Student: A methionine on one of the target's strands lies against several antibody loops at once. The target is a DUF4406 domain-containing protein from Longicatena caecimuris: MKIYIAGSVTYSCAYKIEFEDTVQRLKSLGCDVLNPVRSEVKGYKRRIDEGLKKLIQCDAIYLIRGYENSEDAKLELQYAKTVGLMIIYG

The starting antibody Fv, numbered sequentially along each chain, is: VH: EVKLVESGEGLVKPGGSLKLSCAASGFTFSRYIMSWVRQTPEKRLDWVAYIIGHRGTAYYADTVKGRFTISRDNARNTLYLQMSSLKSEDTAMYYCTRVINKDYSNFFDVWGTGTTVTVSS VL: DIVMTQSQKFMSTSVGDRVSVTCKASQNSEIYVAWYQQKSGQSPKVVIYSDSNRYSGVPDRFTGSGSGTDFTLTISNVQSEDLAEYFCHQGFVNLVTFGGGTKLEIK

A model of the two together, with the target as the first chain:
């Protein structure tokens, strides 16, 4: 299963650790994992477009705890719902 | 009213083929993962396959991989199961099911009435 | 692959009693359990999802509990209409798996 991981990457250093831990757990379950490419210096539209380009390649979205605080993740979740992806919560 | 109705029941010899259909109504079909689940004569529930809403990527149980093909027609709100190289162990009641995501989980919230496949010499 | 085990195949009880159906997962990893009720001649129906949430229309005598690898469906004040087979289920990170089922008989 090809999985896009969504959550708030821009708000804490602890979040990067949680992202990597989640990647390793999903890979150990046999999943193919795509990390979002995010840049603090990119414009909002470009950041969303890059995330959606990765998400559209996937069959599932994985929502990390605290995703509710990320506008990016909420938009990505809405896209996943609209196109019938598998939705998984951390 | 959300409704799933299967059709295509049959008695088939080993090695034969059969195609099942499931008509869906009462919901936006393309937004949902759809699945086939079968119940053996011993009453065990076995997942067969599911299919992603938009892209139509399909996932199969090992026991049917290479022999069965799940597909969907989003324009006609219809789910299909093409079965080939049928074996006696494929004898079961086949249910069309809808997958829902709610309160952090995925589960089968709607089941059809089922259609019987019998594989016998 | 996550195996769901229902160790009791049959349970017998009386109207008004309390009964617990158990289900054990082979791994403690990011699973949510659903419980399905199947009455004779009918399709399965979900009664509990996300370990402990009652599906719409399910009586409050049905309670789901558990975490990690051990999950329980409890029926308080058992009624004659609770005669059914009960299946636990997990899925959708990898493969979908069901428990072997537990048939509840009412004396």
């Amino acid at each position: 299963m090809k999985i896009y991981i969504a959550g708030s990457v821009t708000y804490s250093c602890a979040y990067k650790i949680e992202f990597e831990d989640t990647v390793q757990r999903l890979k150990s379950l046999g999943c193919d994992v795509l990390n979002p490419v995010r840049s603090e210096v990119k414009g909002y539209k470009r950041r969303i477009d890059e995330g959606l380009k990765k998400l559209i390649q996937c069959d599932a979205i994985y929502l990390i705890r605290g995703y509710e605080n990320s506008e990016d993740a909420k938009l990505e979740l809405q896209y996943a719902k609209t196109v019938g992806l598998m939705i998984i919560y951390g | 009213e959300v409704k799933l109705v299967e059709s295509g029941e049959g008695l088939v010899k080993p090695g034969g083929s059969l195609k099942l259909s499931c008509a869906a109504s009462g919901f936006t079909f393309s937004r949902y993962i759809m699945s086939w689940v079968r119940q053996t004569p011993e009453k065990r529930l076995d997942w067969v396959a599911y299919i992603i809403g938009h892209r139509g990527t399909a996932y199969y149980a090992d026991t049917v991989k290479g022999r069965f093909t799940i597909s969907r027609d989003n324009a006609r709100n219809t789910l299909y199961l093409q079965m080939s190289s049928l074996k006696s162990e494929d004898t079961a009641m086949y249910y069309c099911t809808r997958v829902i995501n709610k309160d952090y989980s995925n589960f089968f919230d709607v089941w059809g009435t089922g259609t019987t496949v019998t594989v016998s010499s | 692959d996550i195996v769901m085990t229902q160790s009791q195949k049959f349970m017998s009880t009386s109207v008004g009693d309390r009964v617990s159906v158990t289900c054990k997962a082979s791994q403690n990893s990011e699973i949510y359990v659903a419980w399905y009720q199947q009455k004779s001649g009918q399709s399965p129906k979900v009664v509990i999802y996300s370990d402990s949430n009652r599906y719409s229309g399910v009586p409050d005598r049905f309670t789901g509990s558990g975490s990690g690898t051990d999950f329980t469906l409890t029926i308080s004040n058992v009624q004659s209409e609770d005669l059914a087979e009960y299946f636990c289920h997990q899925g959708f990170v990898n493969l979908v798996t069901f428990g072997g089922g537990t048939k509840l008989e009412i004396k």

Tutor: That methionine is Met86. Every structure and every effect on binding here is a computed estimate, not a measurement.

Student: Heavy-chain Ile33, in CDR-H1, rests against the target's Leu85 and Met86. Going by the predictions, would I regret ordering Ile33Thr?

Tutor: Not really; predicted binding is about unchanged, so the baseline stays. Threonine loses Leu85 but keeps Met86, and its similar branched shape may suffice.

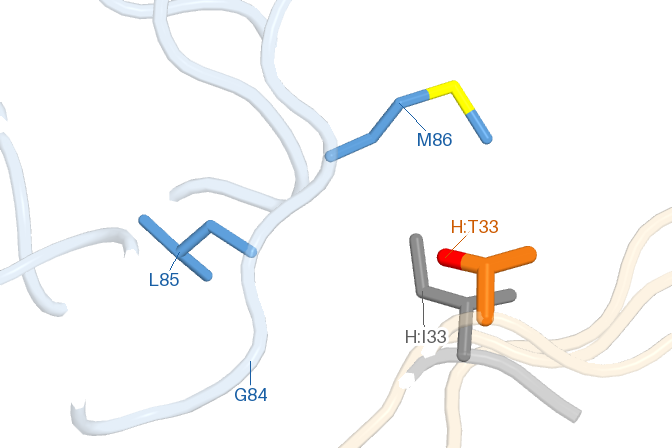
Heavy-chain Ile33Thr near target Leu85 and Met86, with the old side chain gray, the new one orange and target residues blue. The close-ups each come from a single predicted structure, whose polar contacts are dashed; the discussion ignores those that don't recur across predictions.

Student: Light-chain Val93, in CDR-L3, touches target Ile88. Tighter or looser after Val93Leu?

Tutor: Tighter, in the model, and this becomes the baseline. Leucine keeps Ile88 and adds the target's Met1 and Cys31. Its extra reach probably fills a hydrophobic patch better.

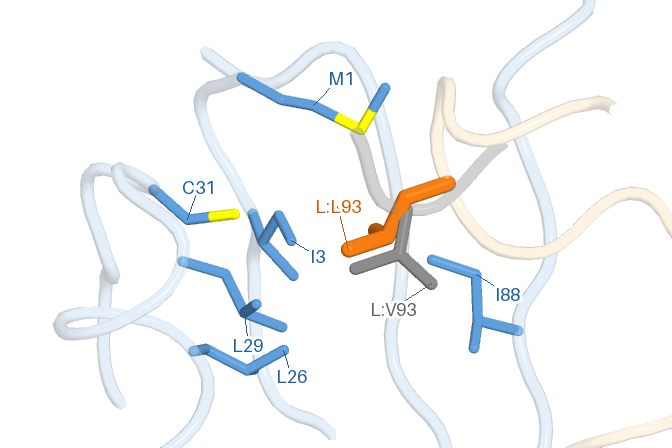
Light-chain Val93Leu with target Met1, Cys31 and Ile88.

Student: Heavy-chain Arg31 contacts target Thr82, and heavy-chain Ile52, in CDR-H2, contacts Asp59 and Leu85. How does predicted affinity change with Arg31Val plus Ile52Pro?

Tutor: It falls sharply, and no reliable bound arrangement emerges. Proline might distort CDR-H2, but neither substitution can be blamed separately.

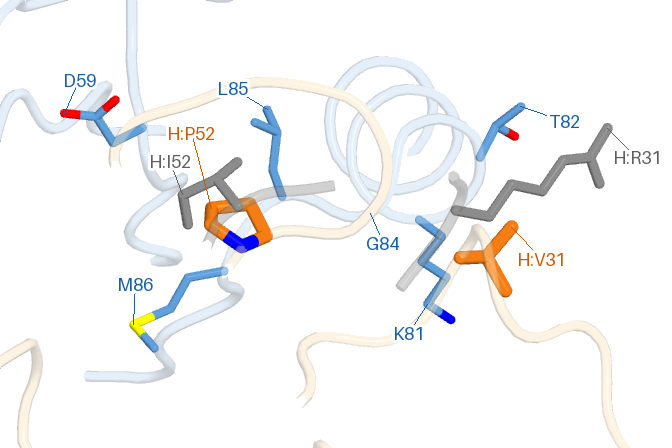
Heavy-chain Arg31Val and Ile52Pro near target Asp59, Thr82 and Leu85.

Student: Light-chain Glu30, in CDR-L1, forms a salt bridge with target Arg25, and hydrogen-bonds and packs with Tyr62. Is Glu30Asn with heavy-chain Ile52Thr a stronger or weaker candidate?

Tutor: Weaker, the prediction suggests. Asn30 trades those contacts for a hydrogen bond to the target's Tyr89 backbone, while Thr52 only grazes Asp59 and Gly84. Either loss could matter.

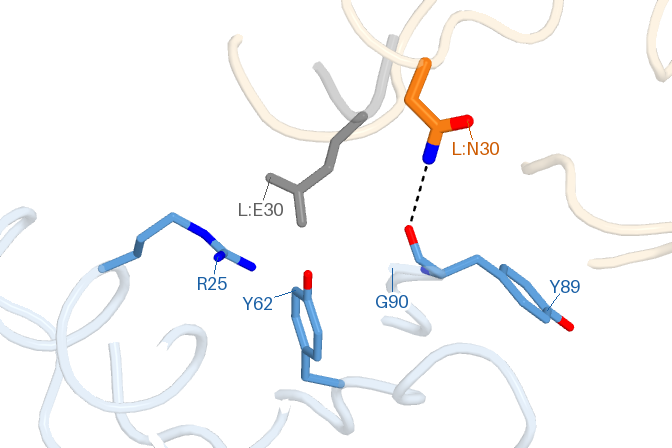
Light-chain Glu30Asn with target Arg25, Tyr62 and Tyr89.

Student: Heavy-chain Gly53 makes a backbone hydrogen bond with target Gly84. Would I regret Gly53Pro together with Arg31Ser, at the heavy-chain position touching Thr82?

Tutor: No, predicted binding improves, and both join the baseline. Pro53 lies against Gly84, which Ser31 just brushes. Heavy-chain His54 exchanges its backbone bond to target Val83 for a bond to the Ile56 backbone, and gains packing against Ile56 and Leu85. Heavy-chain Ile33 and Ile52 lose Leu85. The loop may settle more favorably, though the credit belongs to the pair.

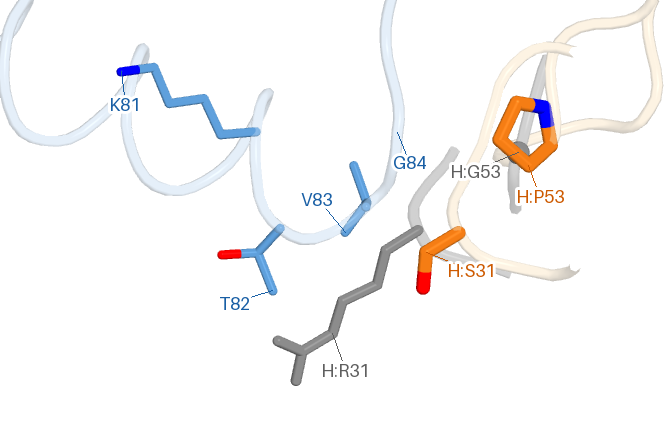
Heavy-chain Gly53Pro and Arg31Ser near target Thr82, Val83 and Gly84.

Student: Light-chain Glu30 still holds target Arg25 and Tyr62. Tighter or looser with Glu30Gly?

Tutor: Looser, as modelled. Glycine makes no lasting contact, and light-chain Tyr32 loses the target's Tyr89 and Gly90. The glutamate may help position this loop.

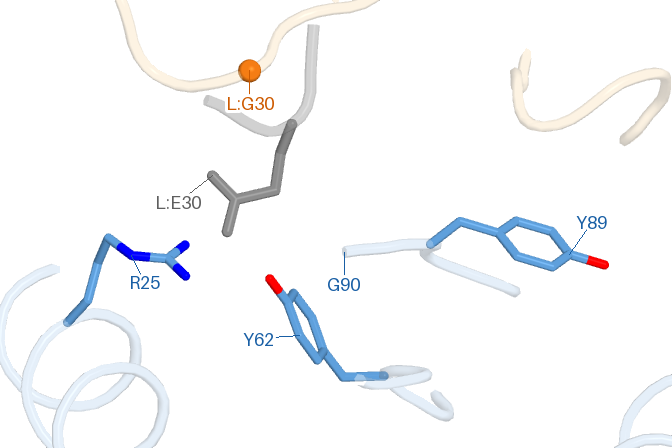
Light-chain Glu30Gly with target Arg25 and Tyr62.

Student: At that same position, what does Glu30Asn alone do to predicted affinity?

Tutor: It falls. Asparagine finds no stable partner, and light-chain Tyr32 again loses those contacts. Both replacements suggest that glutamate's charge, reach or both matter opposite Arg25.

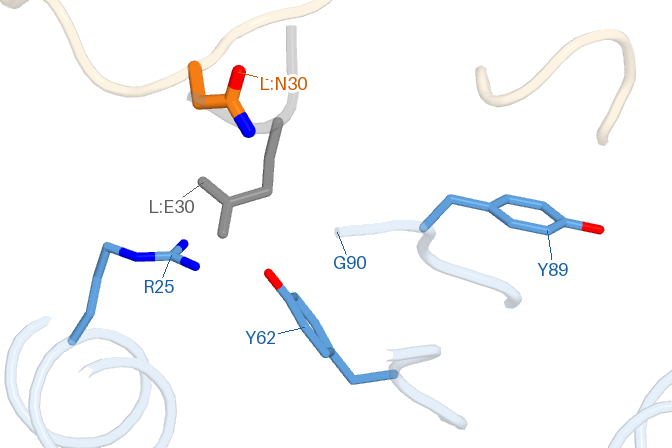
Light-chain Glu30Asn with target Arg25 and Tyr62.

Student: Heavy-chain Tyr50 packs against target Met1 and Met86, and heavy-chain Pro53 against Gly84. Does Tyr50Gln with Pro53Tyr make a stronger or weaker mutant?

Tutor: Much weaker, by prediction, with no convincing placement on the target. Glutamine removes an aromatic surface from the methionines, and tyrosine could crowd Gly84, but their effects are inseparable here.

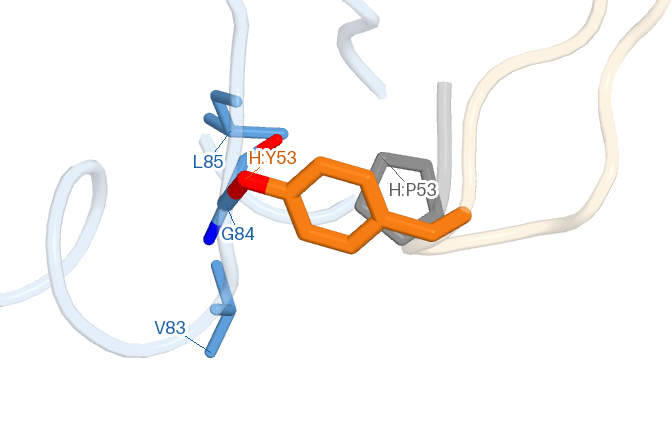
Heavy-chain Pro53Tyr near target Val83, Gly84 and Leu85.

Student: Heavy-chain Ile33 now touches only target Met86. Would I regret Ile33Gln?

Tutor: Probably; predicted binding gets far worse, and the complex cannot be modelled with confidence. Threonine is tolerated in the earlier design, so polarity alone is an unlikely explanation. The position may need a compact, branched side chain.

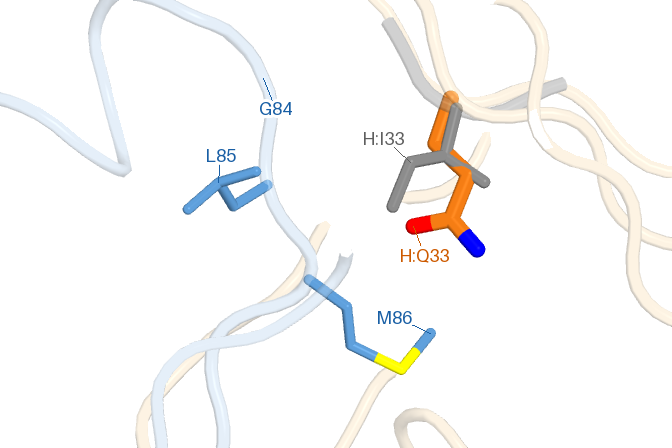
Heavy-chain Ile33Gln, laid onto the earlier design's pose, near target Leu85 and Met86.

Student: Heavy-chain Tyr104, in CDR-H3, leans on target Tyr89. Tighter or looser after Tyr104Arg?

Tutor: Tighter, computationally, so it enters the baseline. Arginine keeps the Tyr89 contact and adds a salt bridge to target Glu68. Its long stem can pack while its charged tip reaches the acid, which plausibly explains the gain.

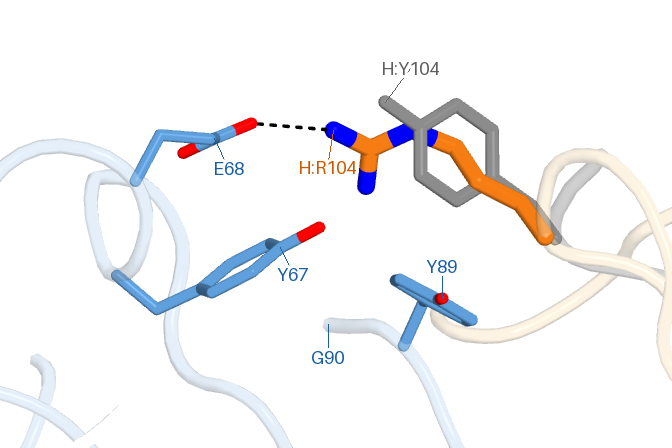
Heavy-chain Tyr104Arg with target Glu68 and Tyr89.

Student: Light-chain Gly91, in CDR-L3, has no consistent target contact. Describe the change in predicted affinity with Gly91Ile.

Tutor: It rises, and the substitution is kept. Isoleucine packs against target Met86, probably filling space that glycine leaves empty. Heavy-chain Asn106 loses its Met86 contact, while light-chain Leu93 touches Met1 and heavy-chain Tyr50 no longer does.

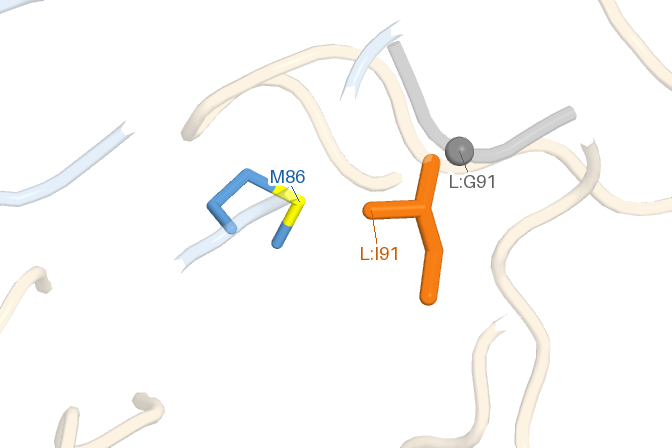
Light-chain Gly91Ile beside target Met86.

Student: Light-chain Ser29 only skims target Arg25. Is Ser29Leu a stronger or weaker candidate?

Tutor: Neither; it is predicted to be about equivalent, and the baseline stays. Leucine makes no persistent contact, so its hydrophobic bulk apparently has nothing to bury against.

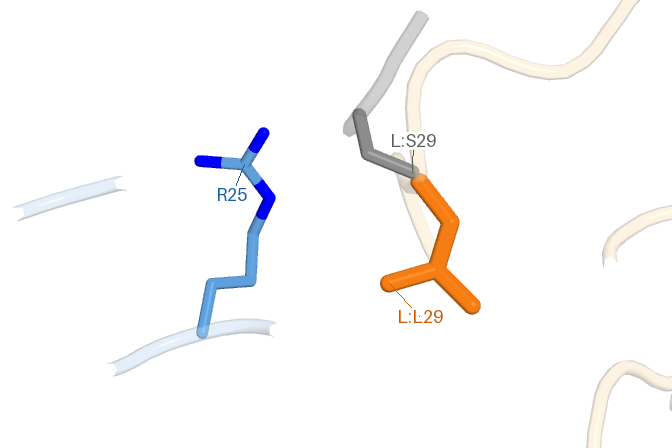
Light-chain Ser29Leu near target Arg25.

Student: Heavy-chain Tyr59 packs against target Met1 and hydrogen-bonds to the target's Asp59. Would I regret Tyr59Arg?

Tutor: Probably; modelled binding gets worse. Arginine keeps Met1 but loses the hydrogen bond and forms no salt bridge in its place. An opposite charge nearby seems insufficient without suitable geometry.

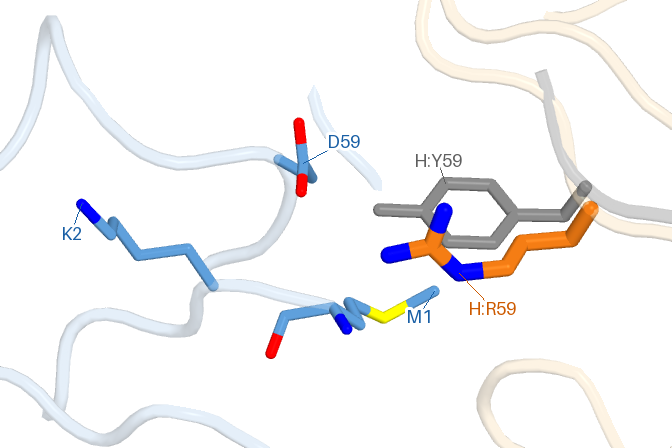
Heavy-chain Tyr59Arg with target Met1 and Asp59.

Student: Heavy-chain Thr57 both hydrogen-bonds and packs with target Asp59. Tighter or looser after Thr57Ser?

Tutor: Neither, really, in the prediction, so threonine stays. Serine keeps the bond and loses the packing, suggesting that the hydroxyl matters more than the methyl.

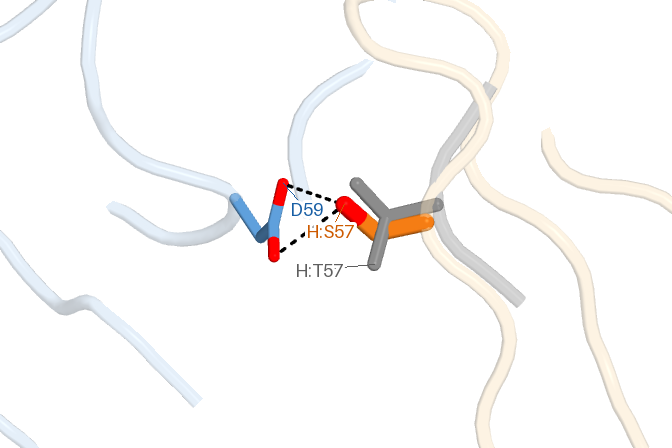
Heavy-chain Thr57Ser beside target Asp59.

Student: Heavy-chain Ile52 now contacts only target Asp59. What does Ile52Thr alone do to predicted affinity?

Tutor: It holds about steady, and isoleucine stays. Threonine still packs against Asp59. That points toward light-chain Glu30Asn as the trouble in their earlier pairing, although the baseline has changed since.

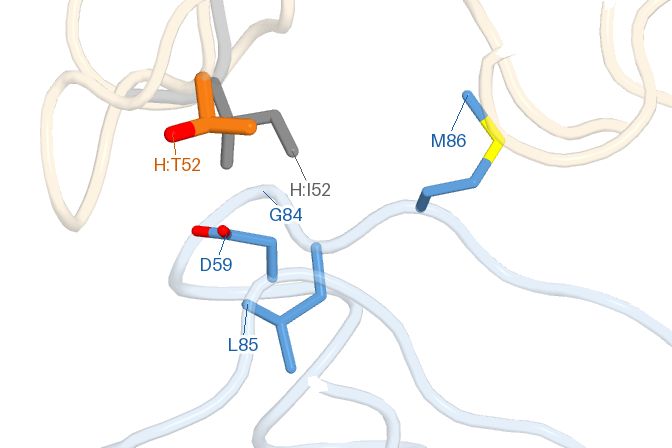
Heavy-chain Ile52Thr near target Asp59, Leu85 and Met86.

Student: Which design comes out best overall?

Tutor: The one with heavy-chain Arg31Ser, Gly53Pro and Tyr104Arg, plus light-chain Gly91Ile and Val93Leu. Its interface is confidently modelled, and its predicted binding is far better than at the start: VH: EVKLVESGEGLVKPGGSLKLSCAASGFTFSSYIMSWVRQTPEKRLDWVAYIIPHRGTAYYADTVKGRFTISRDNARNTLYLQMSSLKSEDTAMYYCTRVINKDRSNFFDVWGTGTTVTVSS VL: DIVMTQSQKFMSTSVGDRVSVTCKASQNSEIYVAWYQQKSGQSPKVVIYSDSNRYSGVPDRFTGSGSGTDFTLTISNVQSEDLAEYFCHQIFLNLVTFGGGTKLEIK

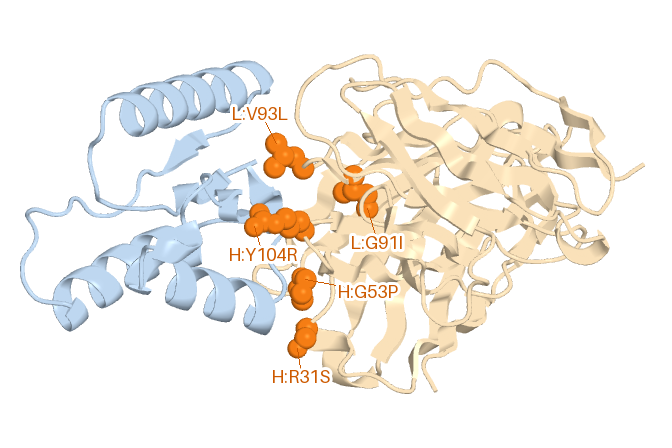
The whole final complex, with the target pale blue, the binder pale orange and side chains that differ from the start as orange spheres.

Student: So what does this target want from a binder?

Tutor: The predictions favor hydrophobic cover for its strand residues: heavy-chain Ile33 and Tyr50 and light-chain Ile91 around Met86, and light-chain Phe92 and Leu93 against Ile88. Heavy-chain Asn101 and Asn106 hydrogen-bond to the target's Ile87 backbone throughout.

Around that core, they favor hydroxyls at heavy-chain 57 and 59 for target Asp59, arginine at heavy-chain 104 for Glu68 and Tyr89, and heavy-chain Pro53 against Gly84, paired with Ser31. They also favor keeping light-chain Glu30, although its Arg25 salt bridge is not among the final model's contacts.

They argue against glutamine at heavy-chain 33, arginine at heavy-chain 59, glycine or asparagine at light-chain 30, and the heavy-chain pairs Arg31Val with Ile52Pro and Tyr50Gln with Pro53Tyr.